# Designing a minibinder against the Neck protein

The target is the Neck protein, or possibly one domain of it: MTTMLEIITKYCAVYVDDIRLQELSTANQALYARRMSNYFIPAISLFTIPTEMIEFLNGTAENPKLVLPKVDSAEYTTEKDETANFTIELGEEYIGYELFNASIKTFDKFGNAYVTPIEIATYDAETGIITIEVMTGETVKSGTIFEFDFYLDGYFVNTLTAQMQNILGICFQIVWQDRFNSDWLSNVSKVEDKSFSEQNRANKMRADTERLDSLRRKLAGEMRRFEQNAYYNQTIPSGNRLKI

The starting design is a 93-residue minibinder: SKLSEKLKQTVNAINQLLYKRFKEESRDLIKKLNKIFKEIINSKDDEEIIEKIKEIVKYIKKFLEENLGPGSSDFKKFIFVIYFLLFDVLEER

This is the structural model for those sequences.
């Protein structure tokens, strides 16, 4: 078994994790990993050489080998005033999840709802128990609504070698470069008062194309090298029946 | 819906980052952002949604300029993270 978070943190983040994203990865690694999975999942389809890797990574309909990550949310409303630390049990379905957002919903005297992030929630993934800290002299009133967001990591059923994980890292860089970096200026311009000039946009597009071409050549080379190493270590006929 | 879940999670992520860095100084901003996000959820007009997201970005930028300094390295890093989190919402539109 090989988790997506393992691959993302070891082989994807080092290639795209620059100082601008350091704030997010430091503040909430699970949220960072969840967002990076949007680029990792499409990247899996780029690892096609040797062709045996397609079934090795994905499996078949009868025997799937790829389990996608899940995001889920839960609510809890207090039933009494709490003046000391207390626990919230959400059930067995959240065991193994990581908590990545916690907040409370409060209401003013006009009924307007306000959602405030909290840092007083600690989650134990092995038990499924949330602990809420209540400082001396403070009270969590009855009827307080807590909101929690959970992330369950995806994984490959098969154990992937470091070389396979590195190739997936290159696949990830291609998707990241193609989707995020190429579309960045268009999406930012929708909500900005022109932070970039058109000349800077043209220069960025040229640099992005050159980087993407380089990454595609690197991917092809690494997949070919991986296939050649597999043939060298096995006695197989020339063709497409390679045991991974 | 999937878009509604993405938007809710994006709002919570932005608010969590603001509160973790700025604590009580960000309280009024977070309240203002929550109101605007509720208006976005209830809207079916794409132009209105884009204008509301522009408003969110303006409020965040003003707050960050006041607290980190205009053009500072910390300001640039933080605003980039805000755009990164908004990217999924903008892509759906």
């Amino acid at each position: 078994m090989t988790t997506m978070l393992e691959i993302i943190t070891k082989y994807c983040a080092v290639y795209v994790d620059d100082i601008r994203l350091q704030e997010l990865s430091t503040a909430n690694q699970a949220l960072y990993a969840r967002r990076m999975s949007n680029y990792f999942i499409p990247a899996i389809s780029l690892f096609t050489i040797p062709t045996e890797m397609i079934e090795f990574l994905n499996g078949t309909a009868e025997n799937p080998k790829l389990v996608l990550p899940k995001v889920d949310s839960a609510e809890y409303t207090t039933e009494k005033d709490e003046t000391a630390n207390f626990t919230i049990e959400l059930g067995e379905e959240y065991i193994g999840y990581e908590l990545f957002n916690a907040s409370i919903k409060t209401f003013d005297k006009f009924g307007n709802a306000y959602v405030t992030p909290i840092e007083i929630a600690t989650y134990d993934a092995e038990t499924g128990i949330i602990t809420i800290e209540v400082m001396t002299g403070e009270t969590v009133k009855s009827g307080t609504i807590f909101e929690f967001d959970f992330y369950l990591d995806g994984y490959f059923v098969n154990t992937l070698t470091a070389q396979m994980q590195n190739i997936l890292g290159i696949c990830f860089q291609i998707v990241w470069q193609d989707r995020f970096n190429s579309d960045w200026l268009s999406n930012v311009s929708k909500v900005e008062d022109k932070s970039f000039s058109e000349q800077n946009r043209a220069n960025k597009m040229r640099a992005d194309t050159e980087r993407l071409d380089s990454l595609r050549r690197k991917l092809a080379g690494e997949m070919r090298r991986f296939e050649q190493n597999a043939y060298y270590n096995q006695t197989i006929p020339s063709g497409n029946r390679l045991k991974i | 819906s999937k878009l509604s879940e993405k938007l809710k999670q994006t709002v919570n992520a932005i608010n969590q980052l603001l509160y973790k860095r700025f604590k009580e100084e960000s309280r009024d901003l977070i309240k203002k952002l929550n109101k605007i996000f509720k208006e976005i959820i209830n809207s079916k007009d794409d132009e209105e949604i884009i204008e509301k997201i522009k408003e969110i970005v303006k409020y965040i930028k003003k707050f960050l300029e006041e607290n980190l300094g205009p053009g500072s390295s910390d300001f640039k890093k933080f605003i980039f993270v805000i755009y990164f989190l908004l990217f999924d919402v903008l892509e759906e539109r």

All structures and outcomes here are computed predictions, and none has been tested by experiment.

## 1. N12Q

In the N12Q variant, the binder's predicted hold on the target is unchanged. Asn12, in binder helix 1, only grazes target Asn101, Val115 and Asp149. Glutamine carries the same amide one carbon further out, where it forms hydrogen bonds with Asn101 and Asp149. These bring no clear gain, perhaps because they merely replace bonds to water. The starting design remains the reference, the best design so far and the basis for the next variant.

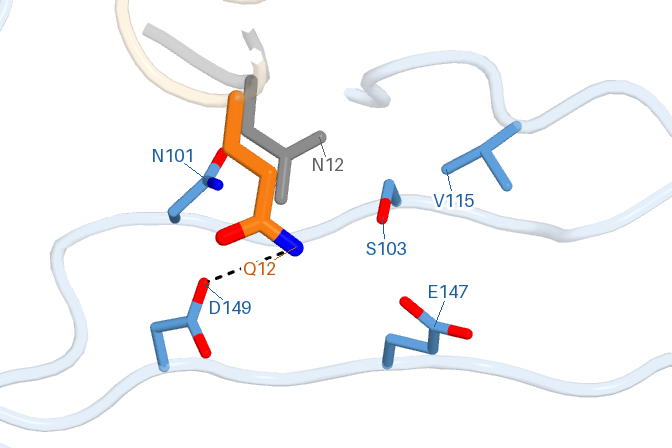
N12Q beside target Asn101, Val115 and Asp149, with the old side chain in gray, the new one in orange and target residues in blue. Only one of the repeated predictions is pictured each time, with dashes for its possible hydrogen bonds; the text counts only contacts that most of the models share.

## 2. Y83F

With Y83F introduced, the computed affinity holds steady. Tyr83, in binder helix 4, lies against target Trp184, Val188 and Glu192, and hydrogen-bonds to the glutamate. Phenylalanine lacks the hydroxyl and loses that bond, but keeps Trp184 and Val188 and adds target Val191. The hydrogen bond therefore seems dispensable on this largely nonpolar surface. The reference stays as it is.

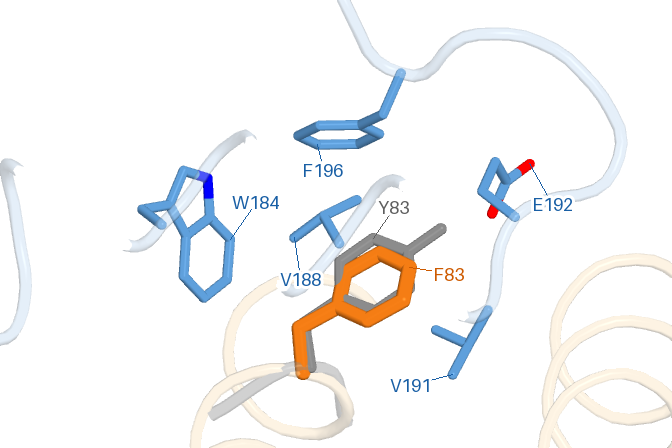
Y83F among target Trp184, Val188, Val191 and Glu192.

## 3. F84S

Here F84S lowers predicted binding. Phe84, in binder helix 4, fills a pocket lined by target Leu21, Leu24, Arg35, Tyr39, Trp176 and Phe180. With serine, the binder has no reliable modelled position on the target. A small polar side chain probably leaves this greasy pocket unfilled, and the mutation is dropped.

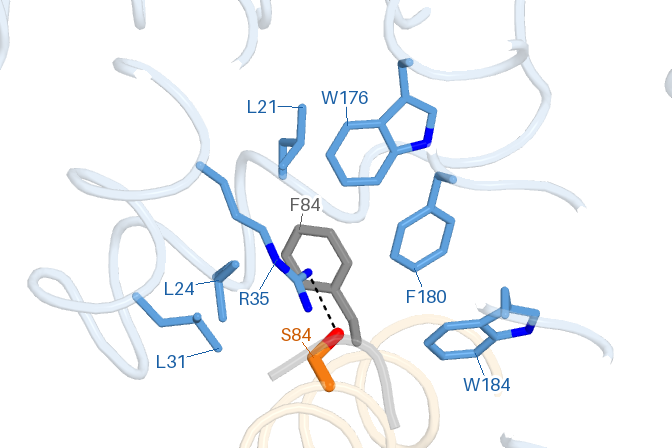
F84S with target Leu21, Leu24, Arg35, Trp176 and Phe180.

## 4. L85R

In the L85R variant, the binder's grip is predicted to be weaker. Leu85, also in binder helix 4, rests against target Arg35 and hydrogen-bonds to it through the backbone. The variant cannot be placed with confidence, so its contacts are unknown. Plausibly, a new positive charge is unwelcome beside Arg35. Leucine is retained.

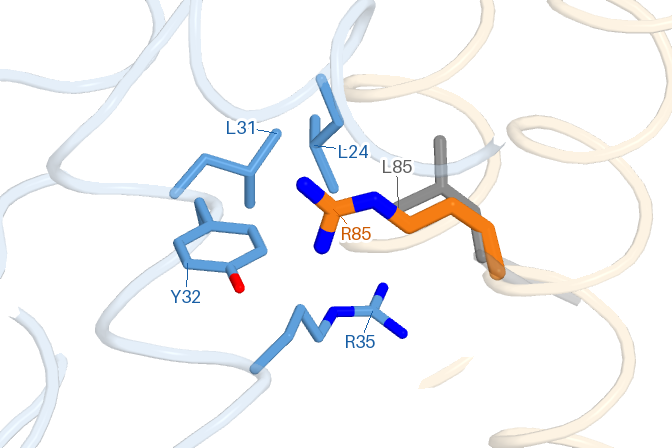
L85R, laid onto the earlier design's pose, near target Leu24, Leu31, Tyr32 and Arg35.

## 5. K8W and Q16N

With K8W and Q16N introduced together, the modelled affinity falls. Both sit in binder helix 1, where Lys8 brushes target Glu147 and Gln16 hydrogen-bonds to target Asn28. No dependable arrangement of the complex emerges. Tryptophan removes a positive charge near an acidic residue, and asparagine may be too short to reach Asn28, but either or both could be responsible. Neither is kept.

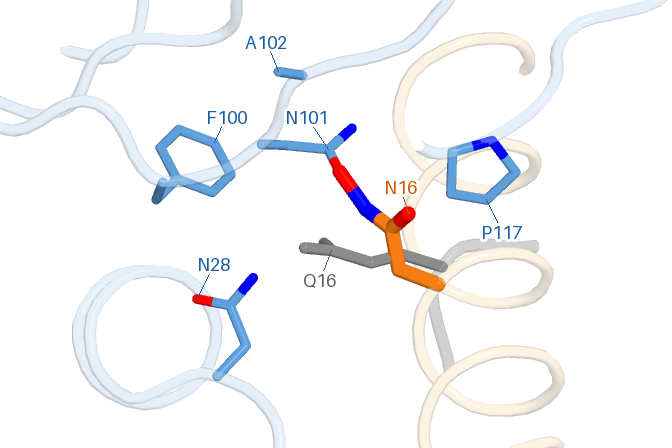
Q16N near target Asn28, Asn101 and Pro117.

## 6. K8R and F84M

Here K8R and F84M together raise predicted binding. Where binder Lys8 hardly reached target Glu147, arginine spreads its charge over a broad guanidinium group, forming salt bridges with Glu147 and Asp149 and a hydrogen bond with target Ser73. Binder Met84 gives up some of the phenylalanine's pocket contacts but lies against target Arg35, Phe180 and Trp184, with a backbone hydrogen bond to Arg35. Unlike serine, it still offers substantial nonpolar bulk.

Helix 1 also rearranges its contacts, with binder Gln16 trading target Asn28 for Pro117. The gain cannot be assigned to either mutation alone, and both enter the new reference.

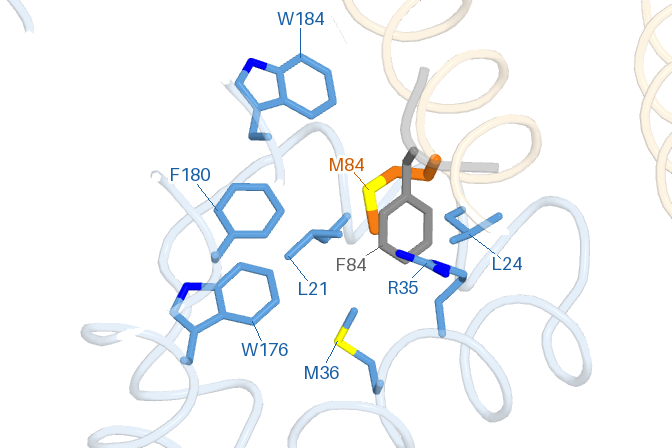
F84M with target Leu21, Leu24, Arg35, Phe180 and Trp184.

## 7. A13N

In the A13N variant, the expected hold on the target is weaker. Ala13, in binder helix 1, touches target Leu31. Asparagine keeps that contact and adds a hydrogen bond to target Asn101, but binder Glu5 and Gln9 lose their bonds to target Ser73. The larger side chain may nudge the helix out of place, costing more than it gains. Alanine stays.

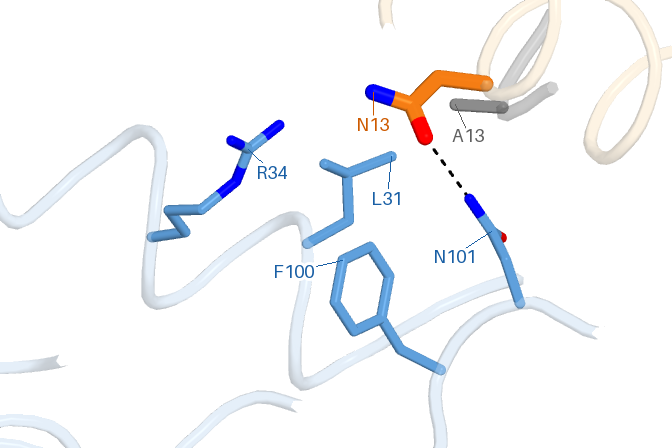
A13N beside target Leu31 and Asn101.

## 8. A13L

With A13L introduced, the predicted affinity falls sharply. Leucine might seem a natural partner for target Leu31, which binder Ala13 touches, yet the variant finds no convincing way to dock. Since both a polar and a nonpolar replacement do worse, the likely constraint is space. The reference is unchanged.

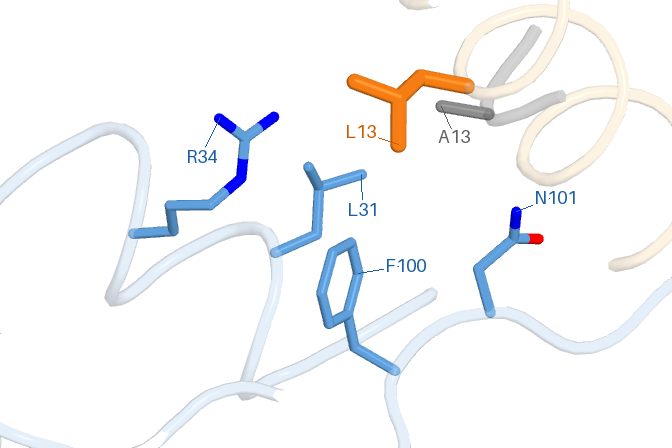
A13L near target Leu31, Arg34, Phe100 and Asn101.

## 9. Y83L

Here Y83L greatly raises computed binding. In the reference, binder Tyr83 contacts target Trp184, Val191 and Glu192, still with its hydrogen bond to the glutamate. Leucine keeps only Trp184. Elsewhere, binder Lys54 gains target Lys190, Phe80 gains target Ile19 and Met84 gains target Arg20, while some other contacts lapse.

Removing the hydroxyl alone made no clear difference in the earlier Y83F variant, so the benefit may come from replacing the ring with a smaller side chain that lets helix 4 settle differently. The contacts alone do not explain the size of the gain. Y83L joins K8R and F84M in the reference.

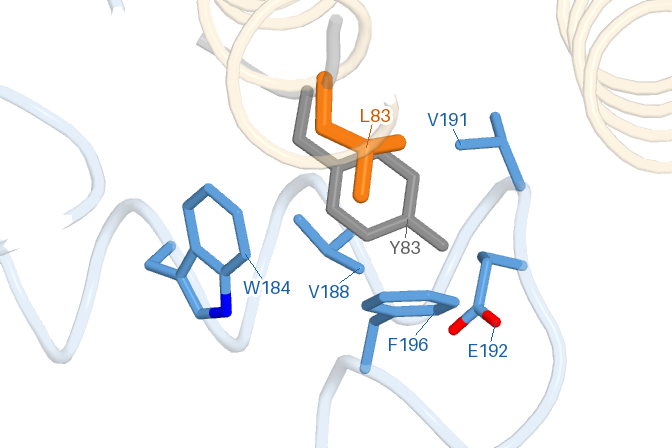
Y83L among target Trp184, Val188, Val191 and Glu192.

## 10. Y19F and K54R

In the variant with Y19F and K54R, the binder's modelled hold is much weaker. Tyr19, in binder helix 1, rests on target Pro117; phenylalanine keeps this contact and adds target Glu119. Lys54, in binder helix 3, lies along target Lys190 and Val191, whereas arginine makes no lasting contact. Binder Met84 also loses target Arg20 and Leu24. Lysine may fit better beside Lys190, but the two mutations cannot be judged separately, and both are discarded.

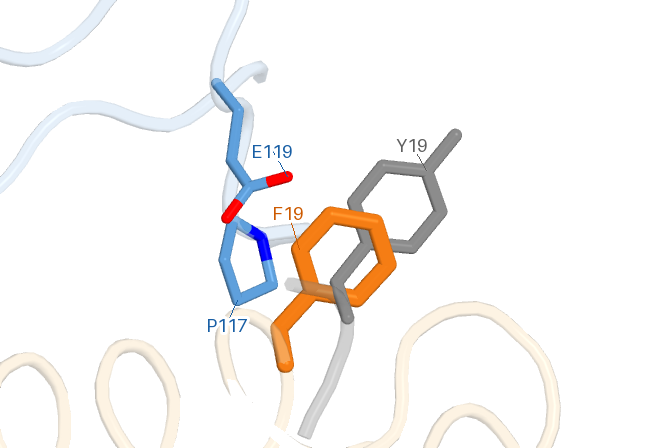
Y19F beside target Pro117 and Glu119.

## 11. A13N in the reference carrying Leu83

With A13N introduced into this reference, the expected affinity drops steeply. Binder Ala13 now only skims target Leu31 and Asn101, and with asparagine the complex has no trustworthy predicted geometry. A residue that makes little contact can still matter, here probably by being small enough to let helix 1 approach. Alanine is again retained.

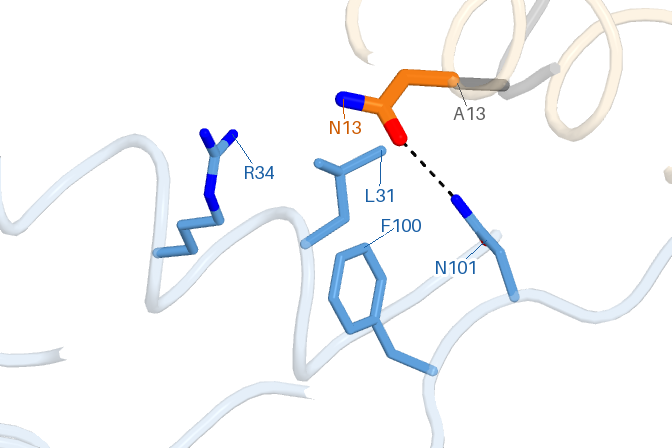
A13N near target Leu31, Arg34, Phe100 and Asn101.

## 12. F80D

Here F80D severely lowers predicted binding. Phe80, in binder helix 4, nestles against target Ile19, Arg20 and Trp184. With aspartate, no reliable binding mode is found. Although it could in principle pair with Arg20, aspartate removes a broad nonpolar surface and puts a charge beside hydrophobic residues, which probably explains the loss. The mutation is not kept.

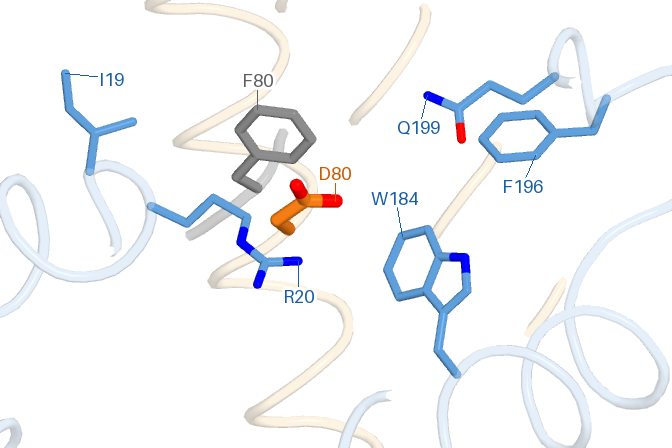
F80D with target Ile19, Arg20, Trp184 and Phe196.

## 13. Y19F and I50L

In the variant with Y19F and I50L, the predicted hold on the target is far weaker. Binder Phe19 again adds target Glu119 to the tyrosine's contact with Pro117. In binder helix 3, Leu50 touches target Lys190 just as Ile50 does. However, binder Lys54 loses Lys190, and Phe80 and Val81 lose target Ile19 and Glu23, respectively. These shifts do not reveal which mutation is responsible, and neither is carried forward.

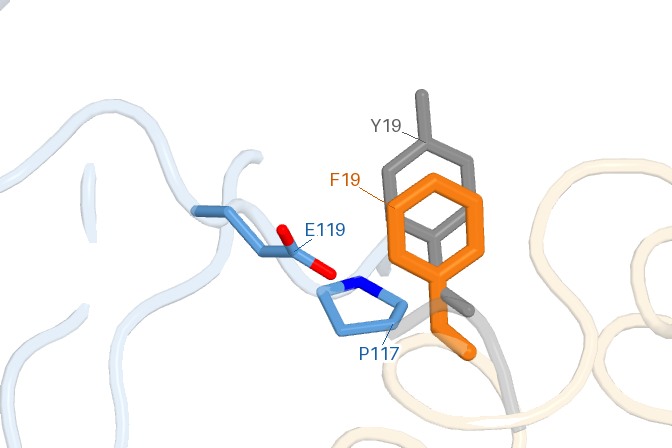
Y19F next to target Pro117 and Glu119.

## 14. I50L

With I50L introduced alone, the computed affinity falls sharply. Binder Ile50 leans on target Lys190, while leucine only grazes target Trp184, and binder Lys54 again loses Lys190. The two isomers branch at different carbons, so shape may be what keeps helix 3 seated. I50L could thus account for the preceding result, and the effect of Y19F alone remains unknown. Isoleucine stays.

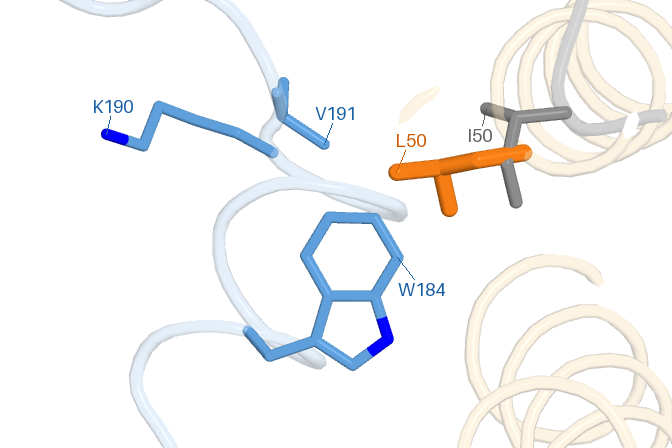
I50L near target Trp184, Lys190 and Val191.

## 15. Q9I

Here Q9I raises predicted binding. Gln9, in binder helix 1, hydrogen-bonds to target Arg34 and Ser73, and through its backbone to Asn101. Isoleucine gives up these bonds and sits against target Val71 and Phe100. Binder Asn12 also gains a hydrogen bond to target Glu147, and Gln16 gains contact with Asn101. Covering the nonpolar patch appears to be worth more than the lost polar bonds, and Q9I enters the reference.

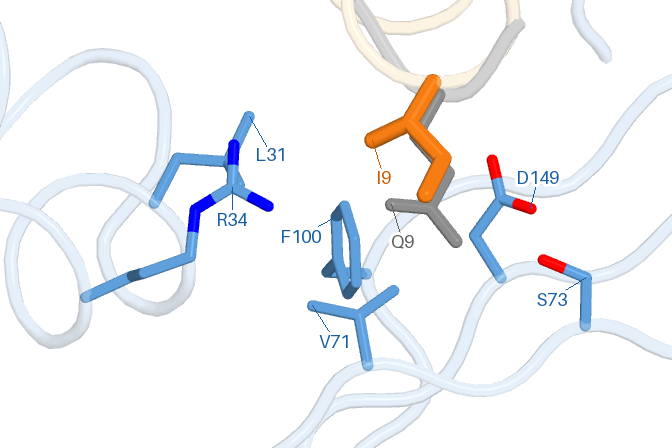
Q9I among target Arg34, Val71, Ser73 and Phe100.

## The resulting design

The best design carries K8R, Q9I, Y83L and F84M. Its interface is modelled with confidence, and it is predicted to bind far better than the starting design.

Its sequence is: SKLSEKLRITVNAINQLLYKRFKEESRDLIKKLNKIFKEIINSKDDEEIIEKIKEIVKYIKKFLEENLGPGSSDFKKFIFVILMLLFDVLEER

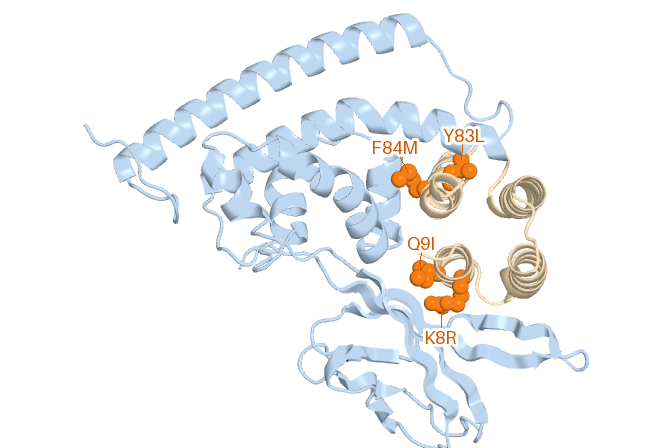
The whole final complex, with the target in pale blue, the binder in pale orange and side chains that differ from the start as orange spheres.

## What the predictions favor

On binder helix 4, the predictions favor a hydrophobic face against the target's helices: Phe80 by target Ile19 and Trp184, a compact leucine at 83, a sizeable nonpolar residue such as methionine at 84, and Leu85 by target Leu24 and Leu31. Binder Phe87 extends this face, while Asp88 and Glu91 pair with target Arg35, though these three positions remain untested. Aspartate at 80, serine at 84 and arginine at 85 are best avoided.

On binder helix 1, they favor isoleucine at 9 against target Val71 and Phe100, and a small residue at 13, where asparagine and leucine both do worse than alanine. Arginine at 8 suits target Glu147 and Asp149, although its benefit is seen only together with Met84.

On binder helix 3, they favor isoleucine over leucine at 50, beside target Lys190. Keeping Lys54 and Tyr19 is prudent, though neither is tested alone. Overall, well-fitted nonpolar side chains appear to matter more to this target than extra hydrogen bonds.